# Substitutions in a minibinder against a Chitinophagaceae response regulatory domain-containing protein

The target is a response regulatory domain-containing protein from Chitinophagaceae.

Target sequence: MQFSGHSKRLILLAEDDIDDQELLENAFSEIDPTWQLVCIPNGRKFIKYLESIEDKELPVLMILDYNIPELTGVEIVEELNDQSRYLGIPKIIWSTSSSPVFKARSIELGVVDYITKPSDLASFLTIAKYMLSFVKEA

Starting binder, the initial reference: GLEAFARALVRRLRRATARLRRDYQRFLAEIERQAARDGDEAAAREEKRELAVEYRERVEEMVELFVEQLERKAAERRAAQ

Modelled complex:
Amino acid sequence: MQFSGHSKRLILLAEDDIDDQELLENAFSEIDPTWQLVCIPNGRKFIKYLESIEDKELPVLMILDYNIPELTGVEIVEELNDQSRYLGIPKIIWSTSSSPVFKARSIELGVVDYITKPSDLASFLTIAKYMLSFVKEA
Amino acid sequence: GLEAFARALVRRLRRATARLRRDYQRFLAEIERQAARDGDEAAAREEKRELAVEYRERVEEMVELFVEQLERKAAERRAAQ
Repeated sequence: MQFSGHSKRLILLAEDDIDDQELLENAFSEIDPTWQLVCIPNGRKFIKYLESIEDKELPVLMILDYNIPELTGVEIVEELNDQSRYLGIPKIIWSTSSSPVFKARSIELGVVDYITKPSDLASFLTIAKYMLSFVKEA
Repeated sequence: GLEAFARALVRRLRRATARLRRDYQRFLAEIERQAARDGDEAAAREEKRELAVEYRERVEEMVELFVEQLERKAAERRAAQ
């Protein structure tokens, strides 16, 4: 069995919009094709996915759309905060809204940043690089 | 060609604005749920008002970026002739 860099290079994305998924996937691949992005379009399924993998396979970064079905991005963070298994994994909320209320709530829960989704397609590469700056690689 | 580029760009704009509308509706519902929990109707009204302004601005910005991209592509094709 080949133990790949899954746990070292895995980014887990909670996002149900196909265009946003593709744009982030393309951006990470352009930066370095060894980044592995797994997209889960439902907040409850995002939690179930985490429960189904071993600690060695945990992502090095979670990107959580504020608005996804069943559990919002902040609700995902709230559930994960109850479990030490996930506390060391950087979590980013990203959203179509720059509401200071939504941002303040997210930051209070311990996410590393709240990023407003860009309207300009050219900004996805810059944003992906910024997201990767939070990754702590051994 | 320019026409194919324009069609693809229009399709992306339609999906993006539909996404903004969906997210706006979901944010409104969340504000209403919070108001139901804490009873602060004045805060909810203000948050909804600010959200509506932002939603309109985001849609306008997307349309402006669409037009800019189309104009840039058209200029590129004229310069290549």

All structures and effects on binding described here come from computation, not experiment.

(1) The mutant R12->F, F27->L, E54->N is predicted to bind far worse than the reference. F12 gains packing around target L23, L121 and F124, and N54 keeps hydrogen bonds to target S97 and S98. L27, however, loses target N67 and S97. Losing the ring or the charges may outweigh the new packing.

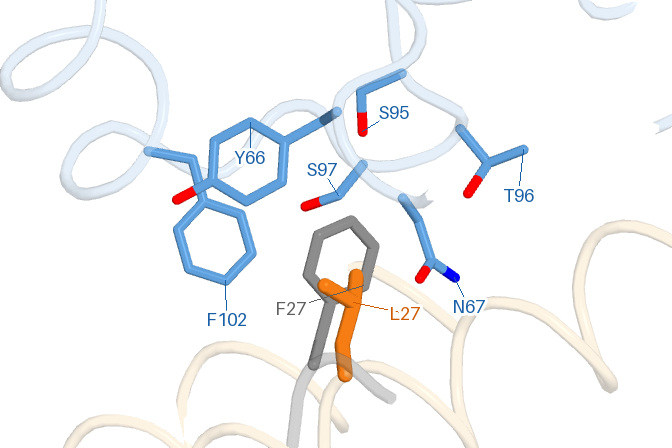
F27->L near target Y66, N67, S97 and F102, with the old side chain gray, the new one orange and target residues blue. In every panel, a dashed line is a polar contact in that particular model; the text counts only contacts that most of the models share.

(2) R19->Q with D23->N ranks worse. Binder R19 forms salt bridges with target E15, D17, D20 and D65, which glutamine trades for hydrogen bonds to target D17 and K117. N23 adds hydrogen bonds to target N67 and S95, but neutral amides seem a poor replacement for a positive charge in this acidic cluster.

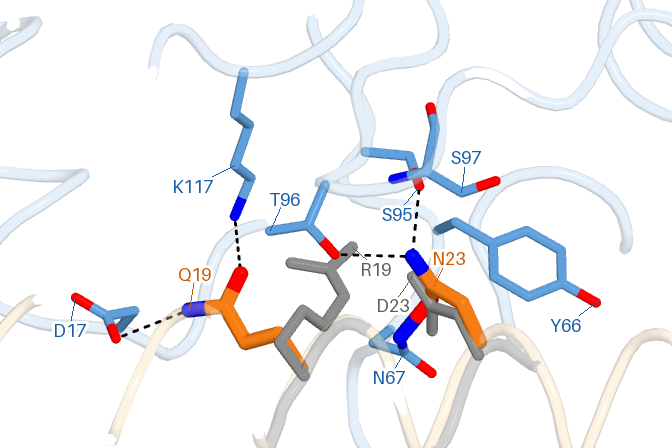
R19->Q and D23->N near target D17, N67, T96 and K117, with the old binder laid onto the new pose.

(3) With R15->N and R58->Q, predicted binding is much weaker. In the reference, R15 pairs with target D19, and R58 hydrogen-bonds to the backbone of target T96 and K117. The mutant cannot be placed reliably, perhaps because shorter, neutral side chains cannot maintain these links.

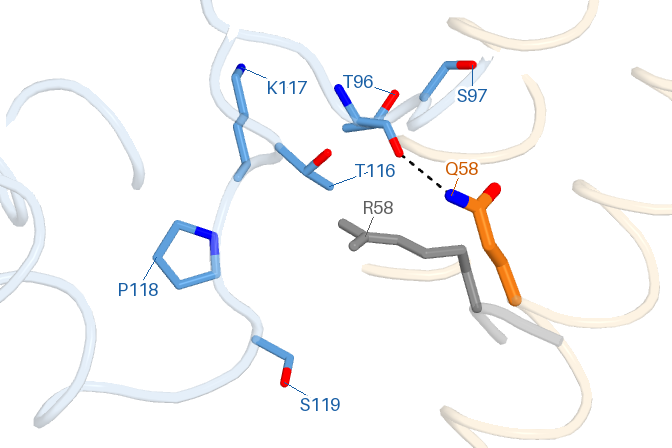
R58->Q near target T96 and K117.

(4) Combining F27->K, E47->A and A75->L is computed to be highly unfavorable, and the complex becomes uncertain. In the reference, F27 lies against target Y66, N67, S97 and F102, E47 meets target V101, and A75 has no lasting contact. A charge amid aromatic neighbors is a plausible cause, though not an isolated one.

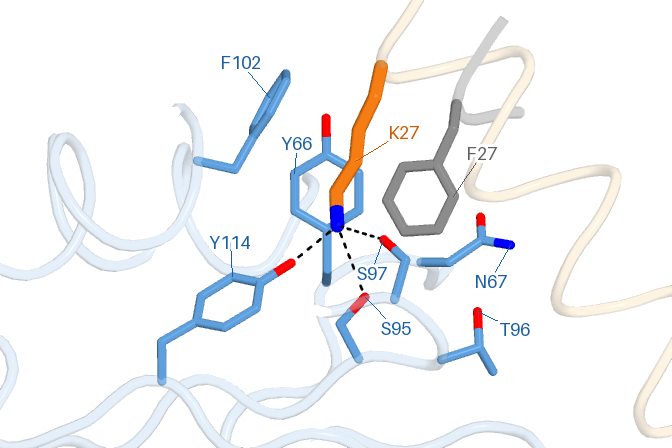
F27->K near target Y66, N67, S97 and F102.

(5) R22->K with E47->Q ranks about the same and is not kept. K22 preserves the salt bridge to target D16, and Q47 still rests on target V101, suggesting that this packing does not need a negative charge.

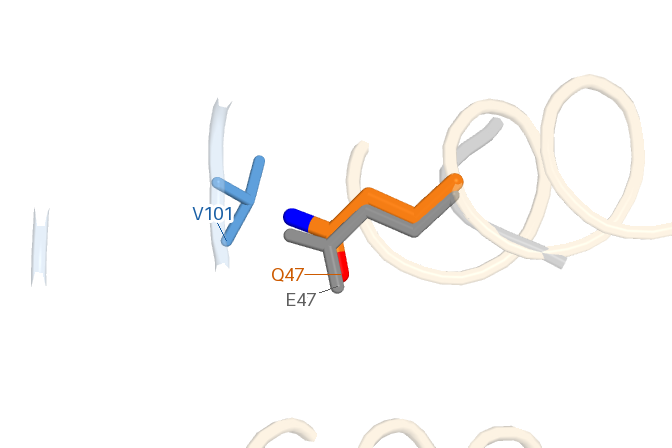
E47->Q beside target V101.

(6) L51->E, M62->Y and L65->N together are expected to reduce affinity sharply. Binder L65 originally covers target S119 and D120, L51 grazes target S97, and M62 has no stable partner. No dependable bound structure emerges. Making the leucines polar may remove useful nonpolar surface, although the bulky tyrosine could also contribute.

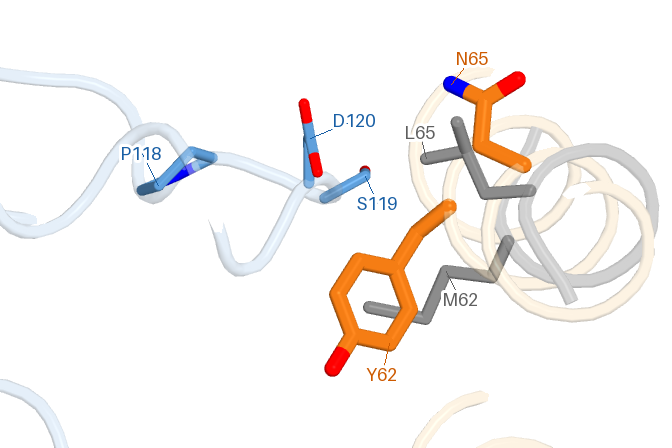
L65->N and M62->Y near target P118, S119 and D120, with the mutant laid onto the reference pose.

(7) The mutant E47->D, E54->D, M62->H is predicted to bind better and becomes the reference. D47 retains target V101, while D54 keeps the hydrogen bonds to target S97 and S98 and adds packing against S98. H62 now meets target S119, as binder E61 stops packing there. A closer fit to these serine-bearing loops may explain the joint gain.

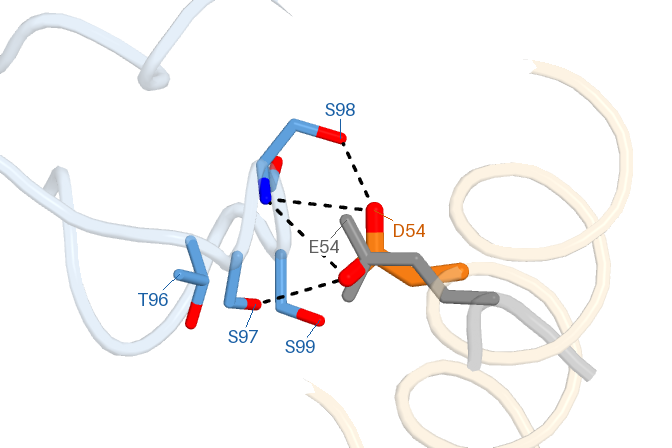
E54->D beside target T96, S97, S98 and S99.

(8) Predicted binding is far weaker with L20->S and E50->A. Binder L20 sits against target T96, which serine hardly reaches, and A50 gives up a faint contact with target S99 and P100. Both side chains shrink, probably leaving this stretch of the target poorly covered.

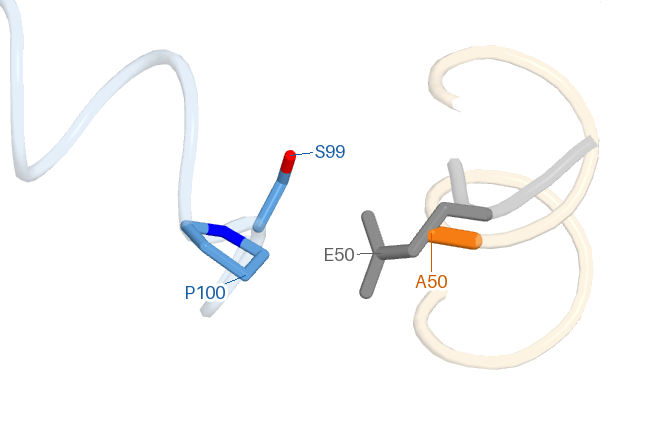
E50->A near target S99 and P100.

(9) R22->N with L65->A is computed to be favorable, and both are carried into the reference. N22 loses the salt bridge to target D16, and A65 keeps target D120 but not S119. Binder R19 gains a hydrogen bond to the backbone of target N67 while losing its bridge to target D20. These changes, mostly losses, do not explain the improvement.

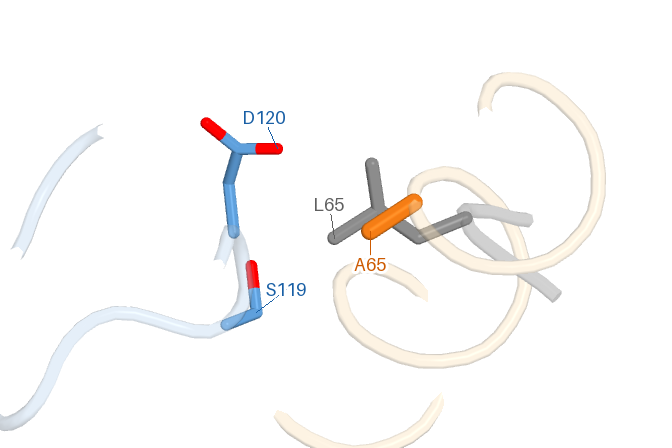
L65->A near target S119 and D120.

(10) The mutant R12->L, R15->M, L51->P ranks far worse, with no trustworthy placement on the target. Both arginines pair with target D19 in the reference, which their nonpolar replacements cannot do. Proline may also distort the binder's second helix, where L51 lightly contacts target S97, S99 and F102.

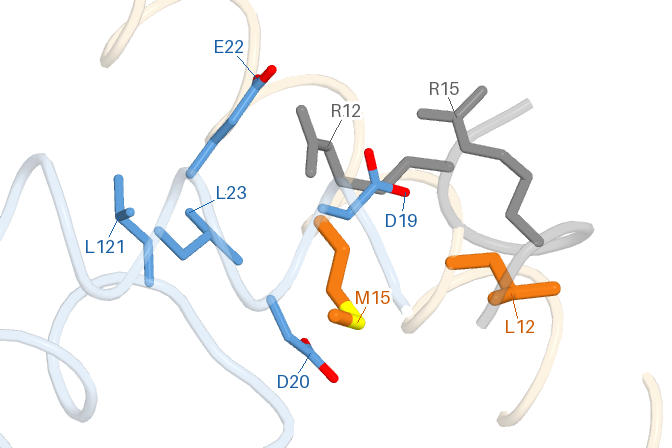
R12->L and R15->M near target D19, D20, E22 and L23.

(11) F27->M with E57->R leaves predicted binding essentially unchanged, and the reference stands. M27 contacts target Y66, S97 and F102 as phenylalanine does, so a long, flexible nonpolar side chain appears able to stand in for the ring. R57 only brushes target S98.

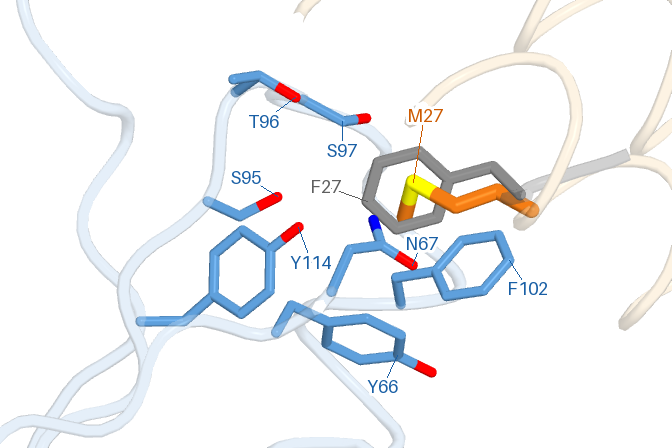
F27->M among target Y66, S97 and F102.

(12) F27->V with A65->F is expected to reduce affinity greatly, and the binding mode is unresolved. Valine may be too short to fill the space at target Y66, S97 and F102, and its branching suits helices poorly. Alternatively, F65 may crowd target D120, where alanine fits.

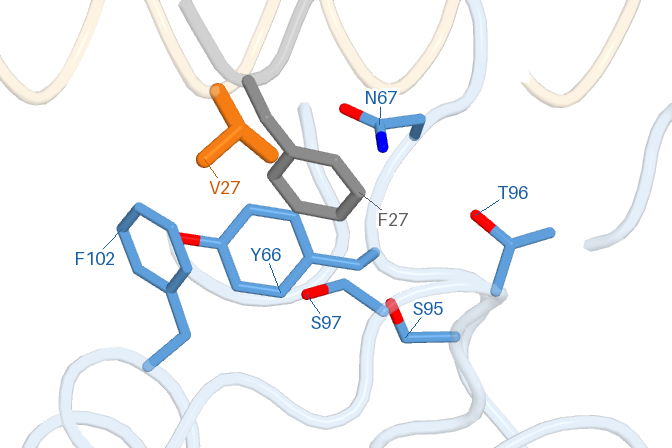
F27->V near target Y66, S97 and F102.

(13) The mutant F27->M, A35->G, E57->R ranks level with the reference and is not adopted. M27 again preserves the packing, and R57 now hydrogen-bonds to target S98 without evident benefit. Binder position 35 has no steady contact, and comparison with mutant 11 suggests that glycine is tolerated there.

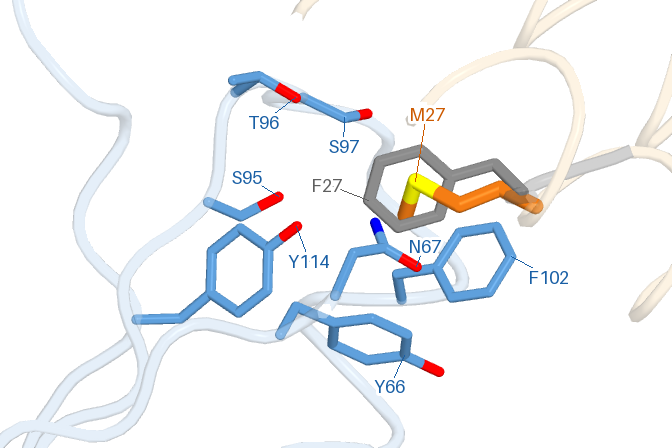
F27->M with target Y66, N67, S97 and F102.

(14) R26->T with H62->Q is predicted to bind worse. T26 still meets target N67, Q62 still meets target S119, and binder D23 is no longer close to the like charge of target D65. The contacts do not account for the loss.

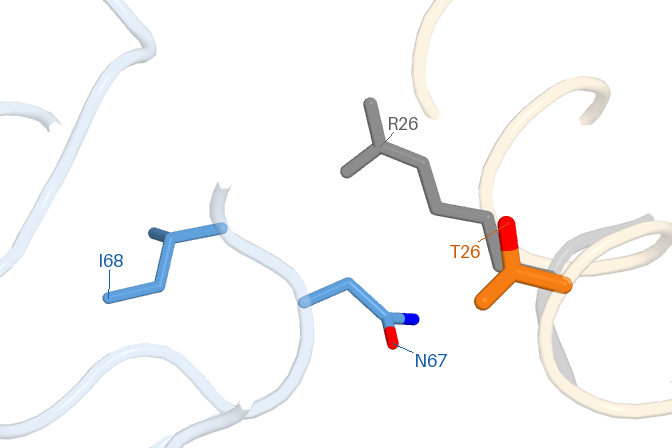
R26->T near target N67 and I68.

(15) Together, R19->L, F27->Y and E30->D are computed to be strongly unfavorable. Y27 adds hydrogen bonds to target S95 and T96, and D30 keeps the salt bridge to target R105 but leaves F102. L19 forfeits the bridges to target E15, D16, D17 and D65. As in mutant 2, new hydrogen bonds apparently fail to offset losing that arginine.

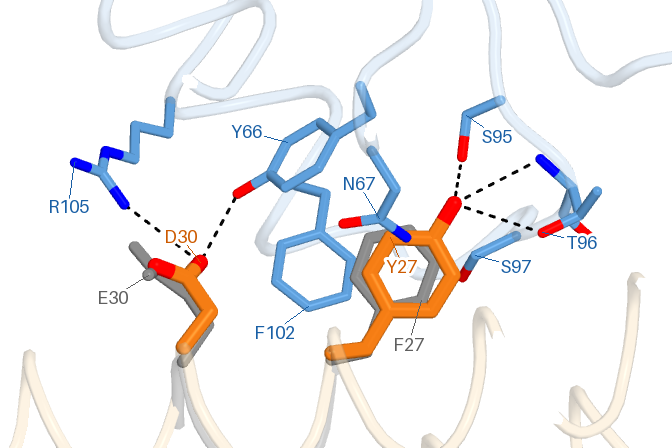
F27->Y and E30->D near target Y66, S95, T96, F102 and R105.

(16) Predicted binding is weaker for R26->Y with D54->N. Y26 extends its packing from target N67 to Y66 and T72, and N54 still hydrogen-bonds to target S97 and S98. The contacts offer no clear cause, though a carboxylate may accept these hydrogen bonds better than an amide.

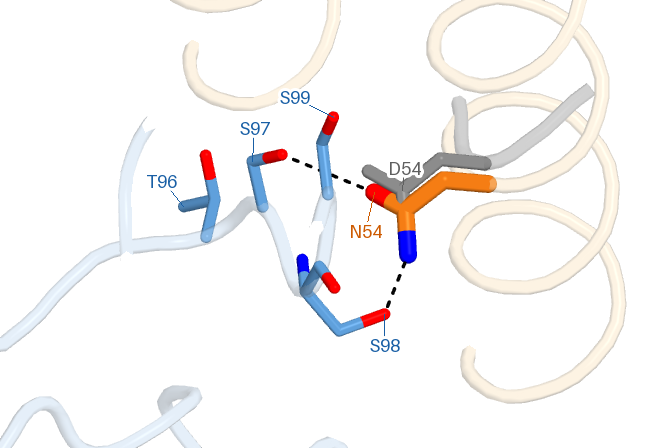
D54->N beside target T96, S97, S98 and S99.

(17) The mutant L20->G, I31->Q, L51->E ranks much worse and yields no reliable complex. In the reference, L20 rests on target T96 and I31 on target F102, with L51 at the edge of the same patch. Stripping this nonpolar surface probably undermines packing, and glycine may loosen the first helix.

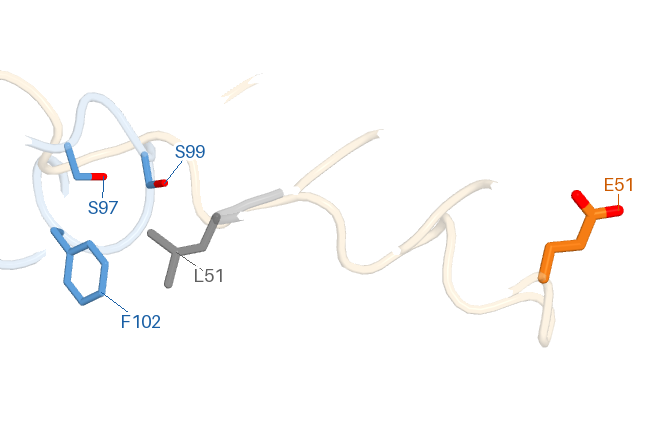
L51->E near target S97, S99 and F102, with the mutant laid onto the reference pose.

(18) L51->F with E61->I is predicted to bind far worse. F51 packs against target S97 and F102, but binder I31 loses target F102, binder D47 loses target V101, and binder R12 loses target D19. I61, like glutamate, scarcely reaches target S119. The larger ring may displace its neighbors, although its effect is not isolated.

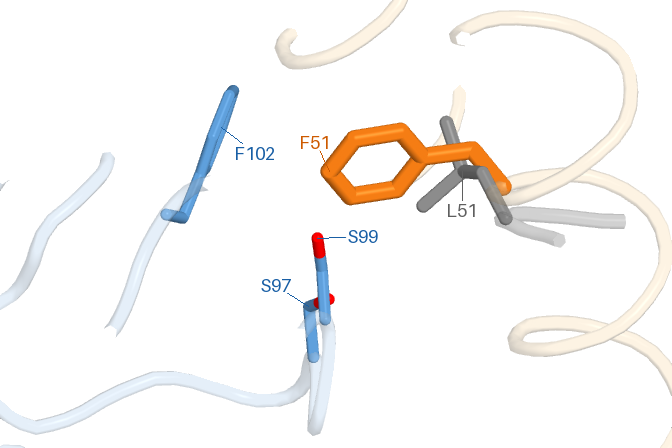
L51->F near target S97, S99 and F102.

The best design overall is mutant 9, which carries R22->N, E47->D, E54->D, M62->H and L65->A. It ranks far better than the starting binder, and its interface is predicted with confidence.

Final binder: GLEAFARALVRRLRRATARLRNDYQRFLAEIERQAARDGDEAAAREDKRELAVDYRERVEEHVEAFVEQLERKAAERRAAQ

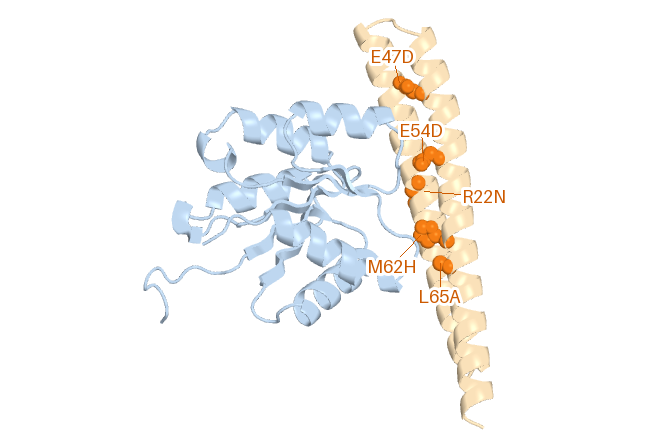
The final complex, with the target pale blue, the binder pale orange and side chains that differ from the start as orange spheres.

Because every mutant combines substitutions, preferences at single positions are inferences. On the binder's first helix, the predictions favor positive charge facing the target's acidic patch: R19 against target E15, D16, D17 and D65, and R12 and R15 against target D19. They also favor nonpolar packing, with L20 on target T96, I31 on target F102, and phenylalanine or methionine at position 27 against target Y66, S97 and F102. Binder R26 is best retained beside target N67.

On the second helix, the favored combination has D47 at target V101, D54 hydrogen-bonded to target S97 and S98, H62 at target S119 and a small A65 at target D120, with binder E50 and L51 preserved. The predictions argue against neutralizing binder arginines 12, 15, 19 and 58, shrinking L20, placing a short or charged residue at 27, or putting glutamate, proline or phenylalanine at 51. Added contacts alone do not assure stronger predicted binding when the central salt bridges or nonpolar packing are given up.